# Fitting a nanobody to ribosomal protein uS9

The surface this nanobody covers on uS9, a small ribosomal subunit protein from the Parcubacteria group, is a patch of helices and neighboring loops, with hydrophobic side chains set among charged ones.

Target sequence: MADKATKTGTMERAVGRRKTAAARVRLMPGKGIITINGRPLEDYFPLSVWQEKVVAPLAVANREKELDVTVRVAGGGVSGQADAVRHGIARALIKWNEDLRPVLRAEGLLTRDQRAKERKKPGLHRARRGHQWRKR

Starting nanobody: QLQLVESGGGLVQAGGSMRLSCAASGTSGFRPMGWHRQAPGKQRELVAKIVFHYINYDDSVKGRFTISRDNTKNTVYLQMNSLKVEDTAVYYCAAAYISDDYRDYWGQGTQVTVSS

This is the structural model for those sequences.
């Protein structure tokens, strides 16, 4: 399959993050080759659950056989690294083709970790002041 | 070595149904799999694919064809309903290999003929 009309022939870069893991992702037209830290995907992430995480944004975007992906990932544990890679690929896909944003957002692939954001919300402050608000 | 074995093709009247099966052997994990078809004189085209739990269909078969998978049997199915004469083709099962020699593996193909 040839290059896409919107960003044909260009390489896109993005960073994905999960906990302490960070993944520097490079995305370019290709045949679906995925390389993680210089190793094939199945070699670096031998469990299918990790492989699924890495492939998910490409599968959702229907591009898993049209783009090559190269990743440098560090930090965190293996599962966190897979999540960071997934996030980075999703962000690179948006740069490569902005039309992919709605489908990637719908699958929750553009956020790094919503649990951390919810936990850091000033909900406890809001709960105290929300008691006041509820009297409305 | 990954091997794909297709079954279920044959002759069916328009409006009928048919189920294709593709068994994968020689692998220990789930792989992206799909169905392609090639009508006489045409290029091979994607019909449906399943990548883990993500499913995509060509617009010409959406709503009529359903792809599914049984992980315990490493088998992917294509349920084809409301068949039309233009669905006549050789149907190929394909699987993607995720290694550094990432290339598609193909079955032998199974003929589906839809008569009017």
């Amino acid at each position: 399959m040839a290059d896409k009309a919107t960003k044909t022939g260009t390489m896109e870069r993005a960073v994905g993050r999960r906990k302490t893991a960070a993944a520097r992702v490079r995305l370019m037209p290709g045949k679906g080759i995925i390389t993680i830290n210089g190793r094939p995907l199945e070699d670096y992430f031998p469990l299918s659950v990790w492989q699924e995480k890495v492939v998910a944004p490409l599968a959702v975007a229907n591009r898993e056989k049209e783009l090559d992906v190269t990743v440098r990932v560090a930090g965190g544990g293996v599962s966190g690294q897979a999540d960071a890679v997934r996030h980075g690929i999703a962000r690179a896909l948006i740069k490569w083709n902005e039309d992919l944003r709605p489908v990637l957002r719908a699958e929750g692939l553009l956020t790094r970790d919503q649990r951390a954001k919810e936990r850091k919300k000033p909900g406890l402050h809001r709960a105290r002041r929300g008691h006041q608000w509820r009297k409305r | 070595q990954l091997q794909l074995v297709e079954s279920g093709g044959g002759l069916v009247q328009a409006g009928g149904s048919m189920r294709l099966s593709c068994a994968a052997s020689g692998t220990s994990g789930f792989r992206p799999m799909g169905w392609h078809r090639q009508a006489p004189g045409k290029q091979r085209e994607l019909v449906a694919k399943i990548v883990f739990h993500y499913i995509n269909y060509d617009d010409s078969v959406k709503g009529r064809f359903t792809i599914s998978r049984d992980n315990t049997k490493n088998t992917v199915y294509l349920q084809m309903n409301s068949l039309k004469v233009e669905d006549t083709a050789v149907y190929y099962c394909a699987a993607a290999y995720i290694s550094d020699d990432y290339r598609d593996y193909w079955g032998q193909g199974t003929q589906v003929t839809v008569s009017s």

Residues are numbered sequentially along each chain, not by an antibody scheme. At the start, the binder's CDR2 loop covers target residues from Gln51 to Glu64, while its CDR3 loop reaches the target's Gly32, Ile33, Leu41, Glu42 and Lys65.

All structures and shifts in binding described here are computed, and none has been checked by experiment. Each mutant is compared with the parent sequence, the best design so far, and its changes carry forward only if the calculation favors it.

Mutant 1. What does His53Lys/Ile98Phe do to the starting binder? Prediction: Computed binding goes up, and both changes are kept. In CDR3, Ile98 rests against the target's Leu41 and Glu42. Phe98 reaches the target's Ile34, Leu41, Val55 and Glu64, with backbone hydrogen bonds to Ile34 and Glu42. In CDR2, Lys53 still touches target Glu52 but lacks histidine's hydrogen bond. The ring probably fills a hydrophobic patch better, though neither change is tested alone.

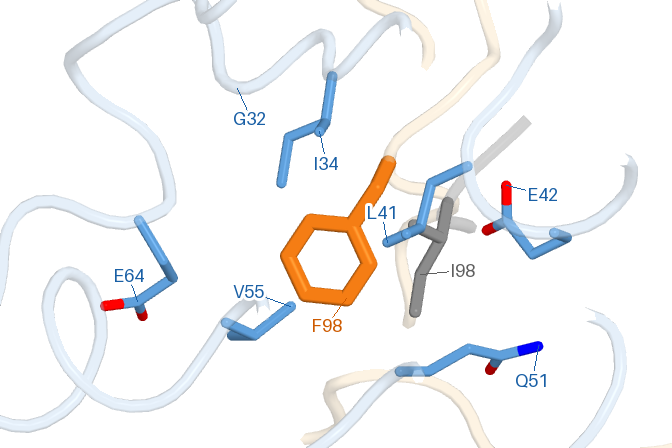
Ile98Phe, with the old side chain in gray, the new one in orange, and target residues including Ile34, Leu41 and Val55 in blue. Throughout, dashed lines are the polar contacts of just the one model drawn; the text goes by what most predictions agree on, which may be fewer bonds.

Mutant 2. How does Arg31Pro/Tyr102Gly compare? Prediction: It is expected to be a much stronger binder and becomes the parent sequence. Binder Tyr102 has no lasting contact after mutant 1, whereas Gly102 makes a backbone hydrogen bond to target Lys65. Glycine's flexibility may let CDR3 settle closer. Neither arginine nor proline at CDR1 position 31 engages the target consistently, but proline could help by stiffening its loop.

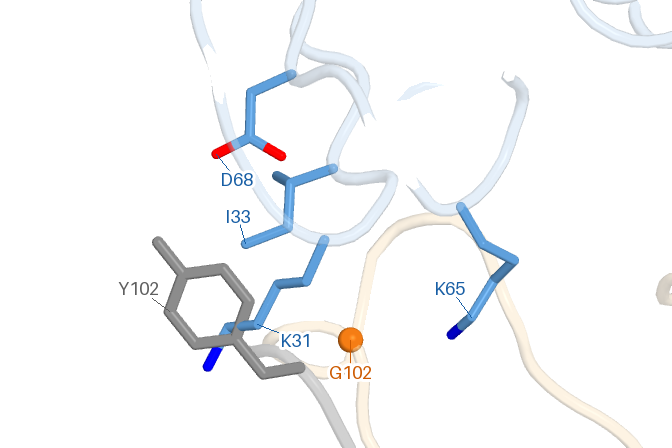
Tyr102Gly beside the target's Lys31, Ile33, Lys65 and Asp68.

Mutant 3. What happens with Phe30Leu/Ala96Asp? Prediction: Computed binding drops sharply. In the parent sequence, Phe30 of CDR1 leans on target Ser48, and Ala96 of CDR3 on target Lys65. The mutant cannot be placed reliably, so its contacts are unknown. Aspartate might seem a partner for that lysine, but target Glu64 lies close by and could repel it.

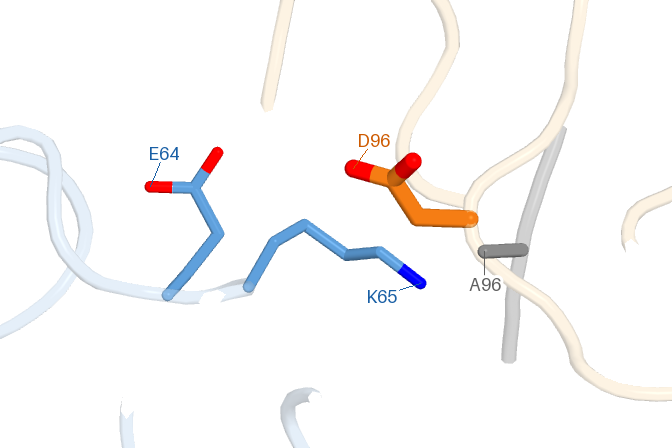
Ala96Asp overlaid on the parent pose, near target Glu64 and Lys65.

Mutant 4. How does Val51Trp/Phe52Tyr fare in CDR2? Prediction: The calculation strongly disfavors it. Trp51 keeps valine's contacts with target Ala59 and Glu64 and adds Val55, while Tyr52 gains a hydrogen bond to target Gln51 and leaves Ser48. The binder shifts, however, separating its Tyr54 from target Val60 and its Phe98 from target Ile34. The added bulk seems to cost more elsewhere than it gains locally.

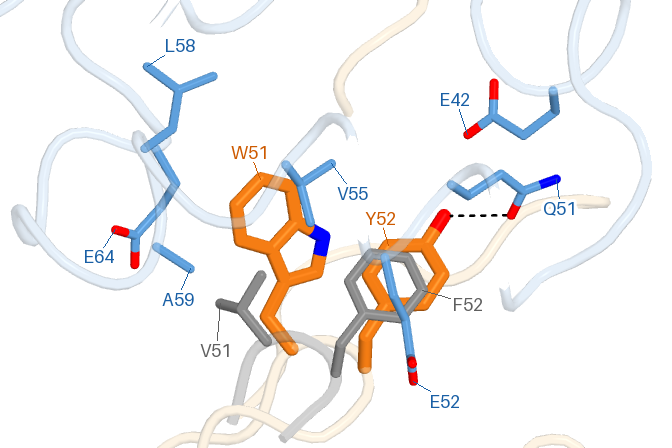
Val51Trp/Phe52Tyr with target Gln51, Glu52, Val55, Ala59 and Glu64.

Mutant 5. What is the effect of Tyr54Lys/Tyr97Phe? Prediction: A far weaker binder is expected, with no trustworthy model of the complex. Binder Tyr54 covers the target's Ala56, Ala59 and Val60, while Tyr97 in CDR3 only grazes target Glu42. A charged lysine is plausibly a poor cover for that nonpolar helix face, although the change at 97 may also matter.

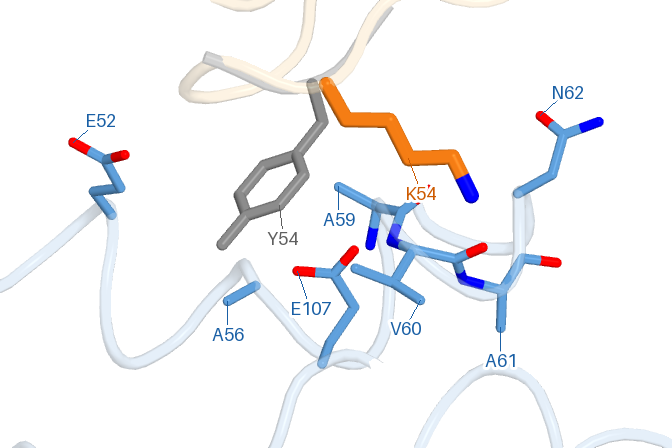
Tyr54Lys overlaid on the parent pose, near target Ala56, Ala59 and Val60.

Mutant 6. Where does Phe98Leu/Gly102Asn rank? Prediction: It falls far below the parent sequence in computed binding. Leu98 only brushes the target and loses phenylalanine's hold on target Ile34. Asn102 bonds to the backbone of target Lys31, replacing glycine's link to Lys65. Binder Ala96 and Ser99 also lose contacts, suggesting that CDR3 as a whole sits more loosely.

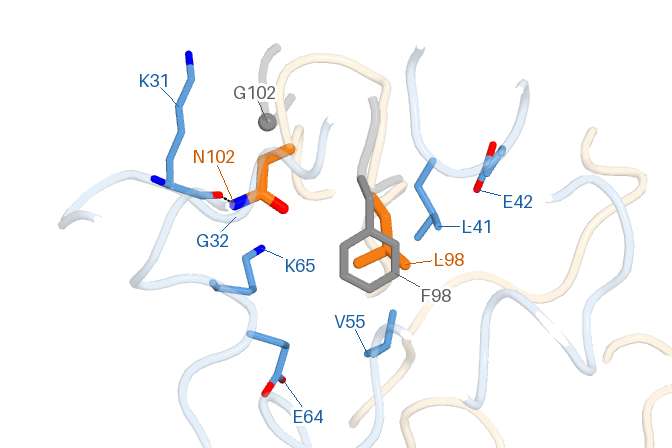
Phe98Leu/Gly102Asn with target Lys31, Leu41, Val55 and Lys65.

Mutant 7. What about Asp101Trp/Asp104Gln in CDR3? Prediction: Computed binding goes down steeply. Asp101 makes a backbone hydrogen bond to target Lys31, and Asp104 a salt bridge with target Lys65. Trp101 merely skims target Ile33, and neutral Gln104 finds no regular partner. Removing negative charge beside these lysines is a likely cost.

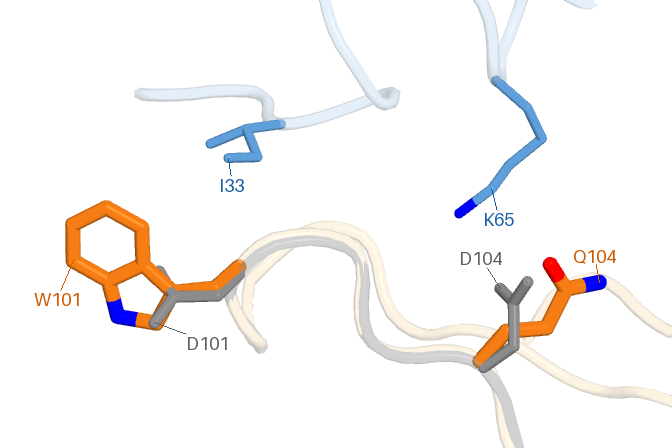
Asp101Trp/Asp104Gln beside target Ile33 and Lys65.

Mutant 8. Does Val51Asn/Asp101Phe alter binding? Prediction: The pair is heavily disfavored by the calculation. In the parent sequence, Val51 sits against target Ala59 and Glu64, and Asp101 bonds to target Lys31. Polar asparagine may suit valine's niche poorly, but the mutant's placement is too uncertain to show what either change does.

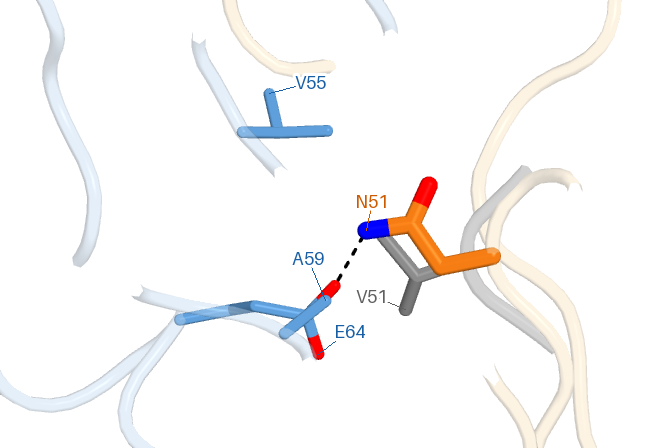
Val51Asn with target Val55, Ala59 and Glu64.

Mutant 9. What follows from Ser99Gly/Gly102Leu? Prediction: Expected binding is much weaker, and no dependable arrangement emerges. Binder Ser99 touches target Pro40 and hydrogen-bonds to Glu42, while binder Gly102 bonds to target Lys65. Removing serine's hydroxyl and moving the flexible glycine along the loop could both unsettle CDR3.

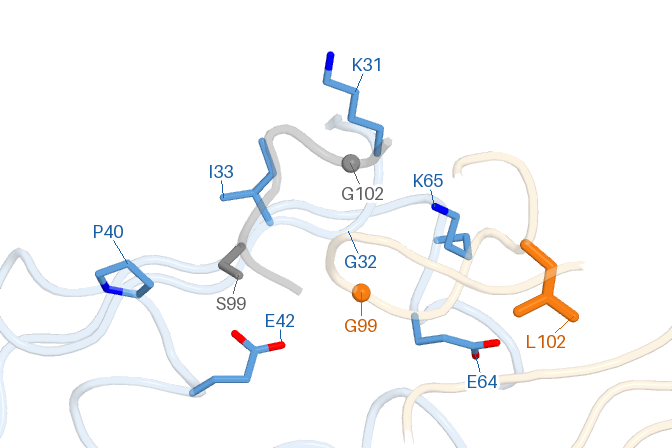
Ser99Gly/Gly102Leu overlaid on the parent pose, near target Pro40, Glu42 and Lys65.

Mutant 10. How does Phe98Tyr/Asp101Tyr perform? Prediction: Computed binding goes down. Tyr98 retains contact with target Ile34, Leu41 and Val55 but loses the backbone pairing with Ile34. Tyr101 lies against target Ile33 instead of bonding to Lys31, and binder Gly102 releases target Lys65. Keeping an aromatic ring at 98 may explain why this loss is milder than the preceding ones.

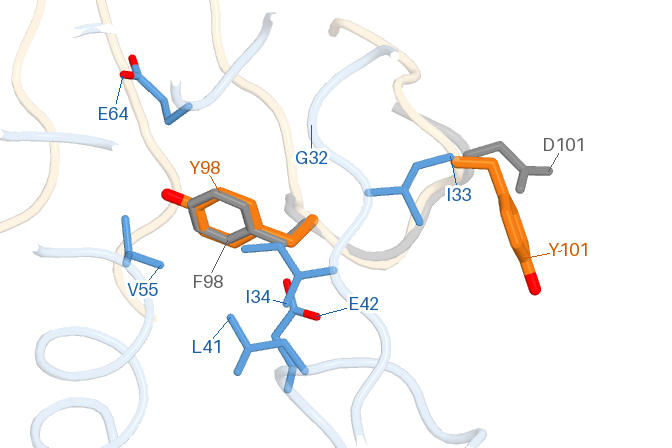
Phe98Tyr/Asp101Tyr with target Ile33, Ile34, Leu41 and Val55.

Mutant 11. What does Phe52Arg/Asp104Tyr bring? Prediction: The calculation disfavors it by a wide margin and leaves its position unresolved. Binder Phe52 spans the target's Ser48, Gln51, Glu52 and Val55, and binder Asp104 pairs with target Lys65. Arginine could in principle pair with Glu52, but losing both the ring and the acidic group probably outweighs any such gain.

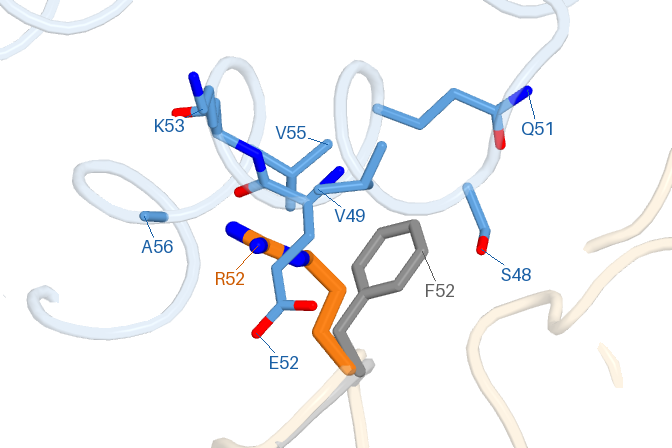
Phe52Arg overlaid on the parent pose, near target Ser48, Gln51, Glu52 and Val55.

Mutant 12. How does the interface respond to Gly102Lys/Asp104Ser? Prediction: Computed binding falls a long way. Both original residues bond to target Lys65, and neither replacement holds on to the target. Binder Ala96 loses Lys65 as well. A loop that has gained a positive charge and lost a negative one is presumably a poor match for that lysine.

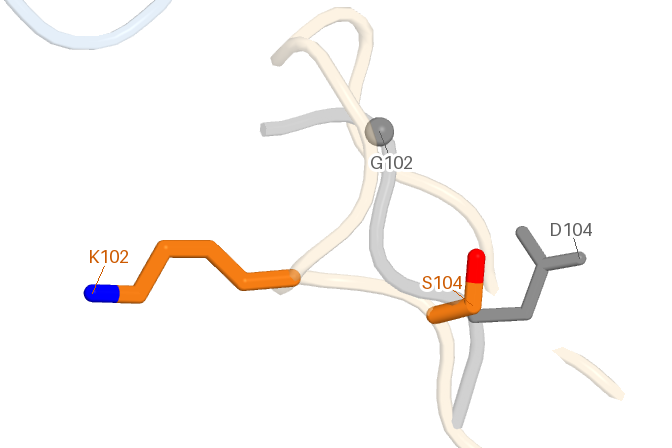
Gly102Lys/Asp104Ser, with the parent binder overlaid on the mutant pose and no target residue near enough to draw.

Mutant 13. What comes of Phe98Val/Asp101Val? Prediction: This mutant is expected to bind far more weakly. Val98 touches target Ile34 and Leu41 but lacks the Val55 contact and the backbone bonds, so it may be too short for the site. Val101 trades target Lys31 for Ile33. Binder Ser99 moves its packing from target Pro40 to Glu42, and binder Gly102 loses its bond to Lys65.

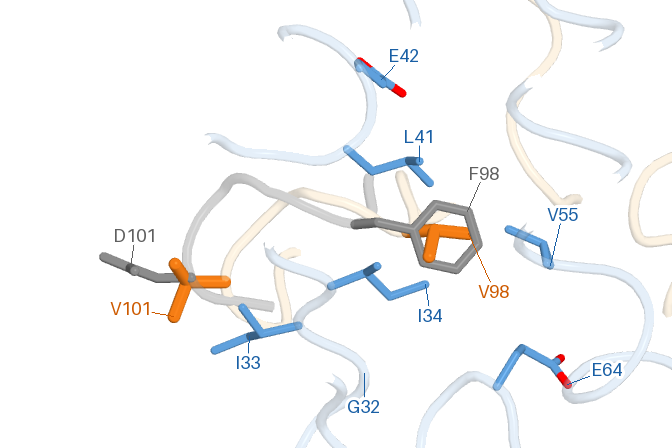
Phe98Val/Asp101Val with target Ile33, Ile34, Leu41 and Val55.

Mutant 14. Which way does Tyr97His/Phe98Thr move binding? Prediction: Computed binding declines greatly. Binder position 97 swaps a glancing contact with target Glu42 for one with Lys65. Thr98 hydrogen-bonds to target Glu42 but leaves Ile34, Leu41 and Val55. A polar bond appears to be little compensation for that hydrophobic packing.

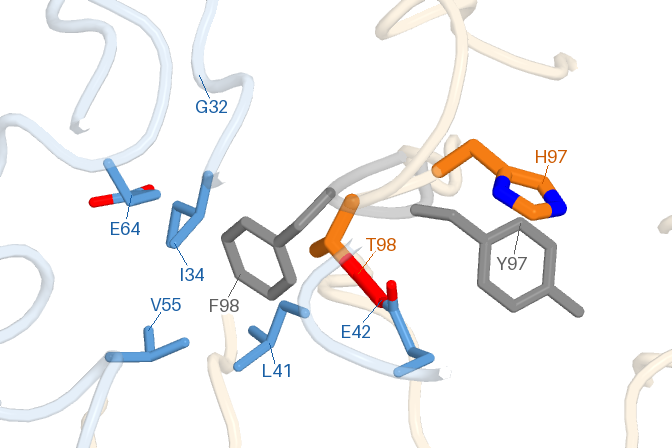
Tyr97His/Phe98Thr with target Ile34, Leu41, Glu42 and Val55.

Mutant 15. What does the calculation make of Phe52Trp/Asp101Glu? Prediction: It strongly disfavors the pair. Glu101 preserves the backbone bond to target Lys31, and Trp52 keeps phenylalanine's partners except target Ser48. Binder Phe30, Val51 and Lys53 lose contacts while CDR3 gains some. The larger ring may displace its neighbors, but these mixed contacts do not explain so large a loss.

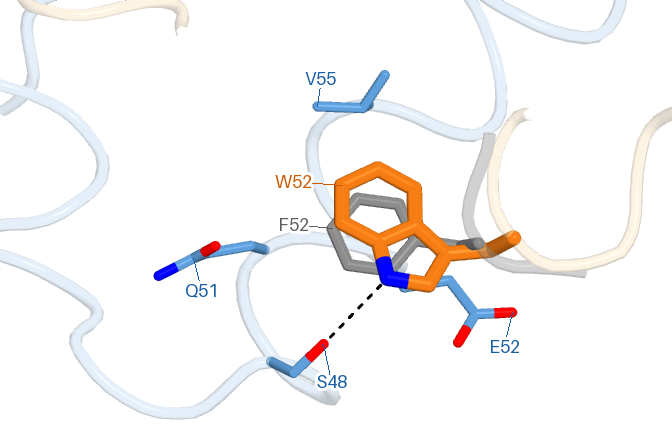
Phe52Trp beside target Ser48, Gln51, Glu52 and Val55.

Mutant 16. How does Val51Ile/Phe98Pro turn out? Prediction: A much weaker binder is expected. Ile51 keeps target Glu64 but loses Ala59. Pro98 retains the backbone pairing with target Ile34 and touches Ile34 and Leu41, yet gives up Val55 and the bond to Glu42. That pairing alone is apparently not enough.

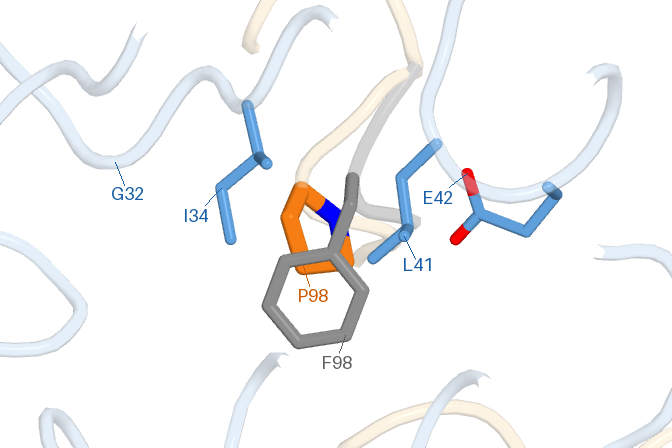
Phe98Pro near target Gly32, Ile34, Leu41 and Glu42, with the parent binder overlaid on the mutant pose.

Mutant 17. What results from Phe98Val/Gly102Asp? Prediction: Computed binding drops substantially, and the modelled complex is too uncertain to read. Valine probably cannot span target Ile34, Leu41 and Val55 as Phe98 does. Asp102 offers a negative charge where glycine bonded to target Lys65, but may restrict the backbone.

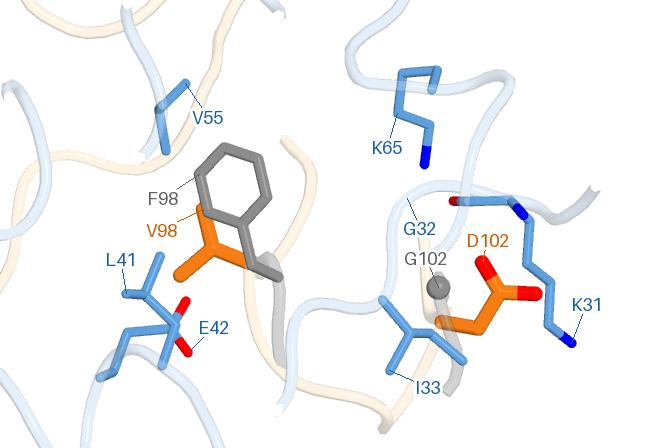
Phe98Val/Gly102Asp overlaid on the parent pose, near target Leu41, Val55 and Lys65.

Mutant 18. How does Ser99Met/Asp101Trp behave? Prediction: It is heavily disfavored by the calculation. Met99 contacts target Glu42 and makes a backbone bond to it, but lacks serine's contact with Pro40. Trp101 exchanges the bond to target Lys31 for contact with Ile33. Binder Phe98 loses its backbone pairing with target Ile34, and binder Lys53 leaves target Glu52, perhaps because the bulkier loop sits differently.

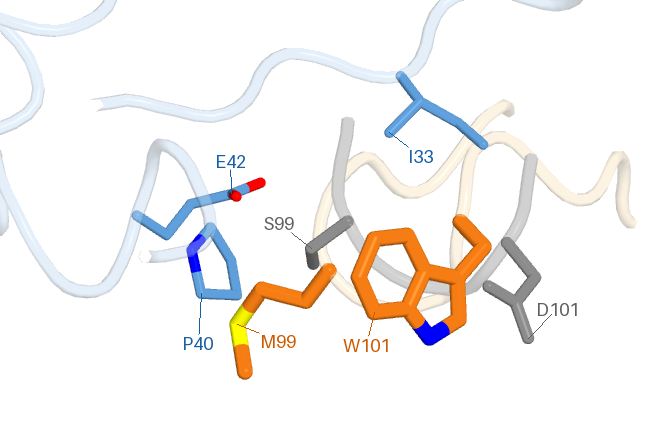
Ser99Met/Asp101Trp beside target Ile33, Pro40 and Glu42.

The best design overall is mutant 2, which carries Arg31Pro/His53Lys/Ile98Phe/Tyr102Gly relative to the start. Its computed binding is far stronger than the starting nanobody's, and its interface is predicted with moderate confidence.

Final nanobody: QLQLVESGGGLVQAGGSMRLSCAASGTSGFPPMGWHRQAPGKQRELVAKIVFKYINYDDSVKGRFTISRDNTKNTVYLQMNSLKVEDTAVYYCAAAYFSDDGRDYWGQGTQVTVSS

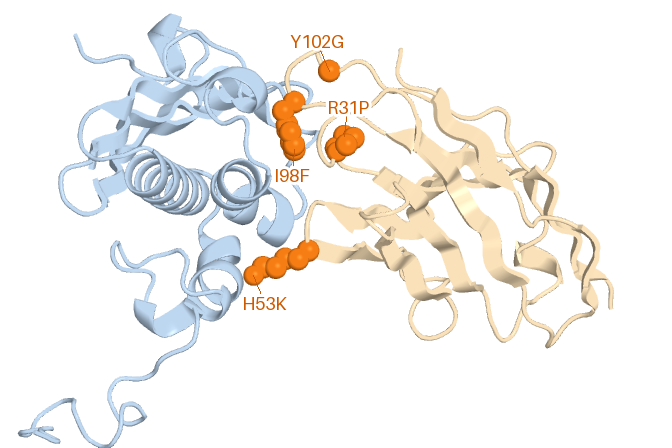
The final complex, with the target in pale blue, the binder in pale orange and the side chains that differ from the start as orange spheres.

What does this target want from a binder? The changes all come in pairs, so preferences at single positions are inferences. In CDR3, the predictions favor phenylalanine at 98, covering the target's Ile34, Leu41 and Val55 while its backbone pairs with Ile34. Around it they favor small residues: serine at 99 for target Pro40 and Glu42, and alanine at 96 and glycine at 102 for target Lys65. Aspartates at 101 and 104 suit the target's Lys31 and Lys65.

Along the target's helix, the predictions favor a compact valine at binder position 51, phenylalanine at 52 and tyrosine at 54, with Phe30 of CDR1 alongside. Binder Lys49 bonds to target Asn62 and Glu64, although no mutant tests it. The calculations argue against shrinking the ring at 98, adding bulk at 51, 52, 99 or 102, replacing the helix-facing rings with charged residues, and removing negative charge near target Lys65.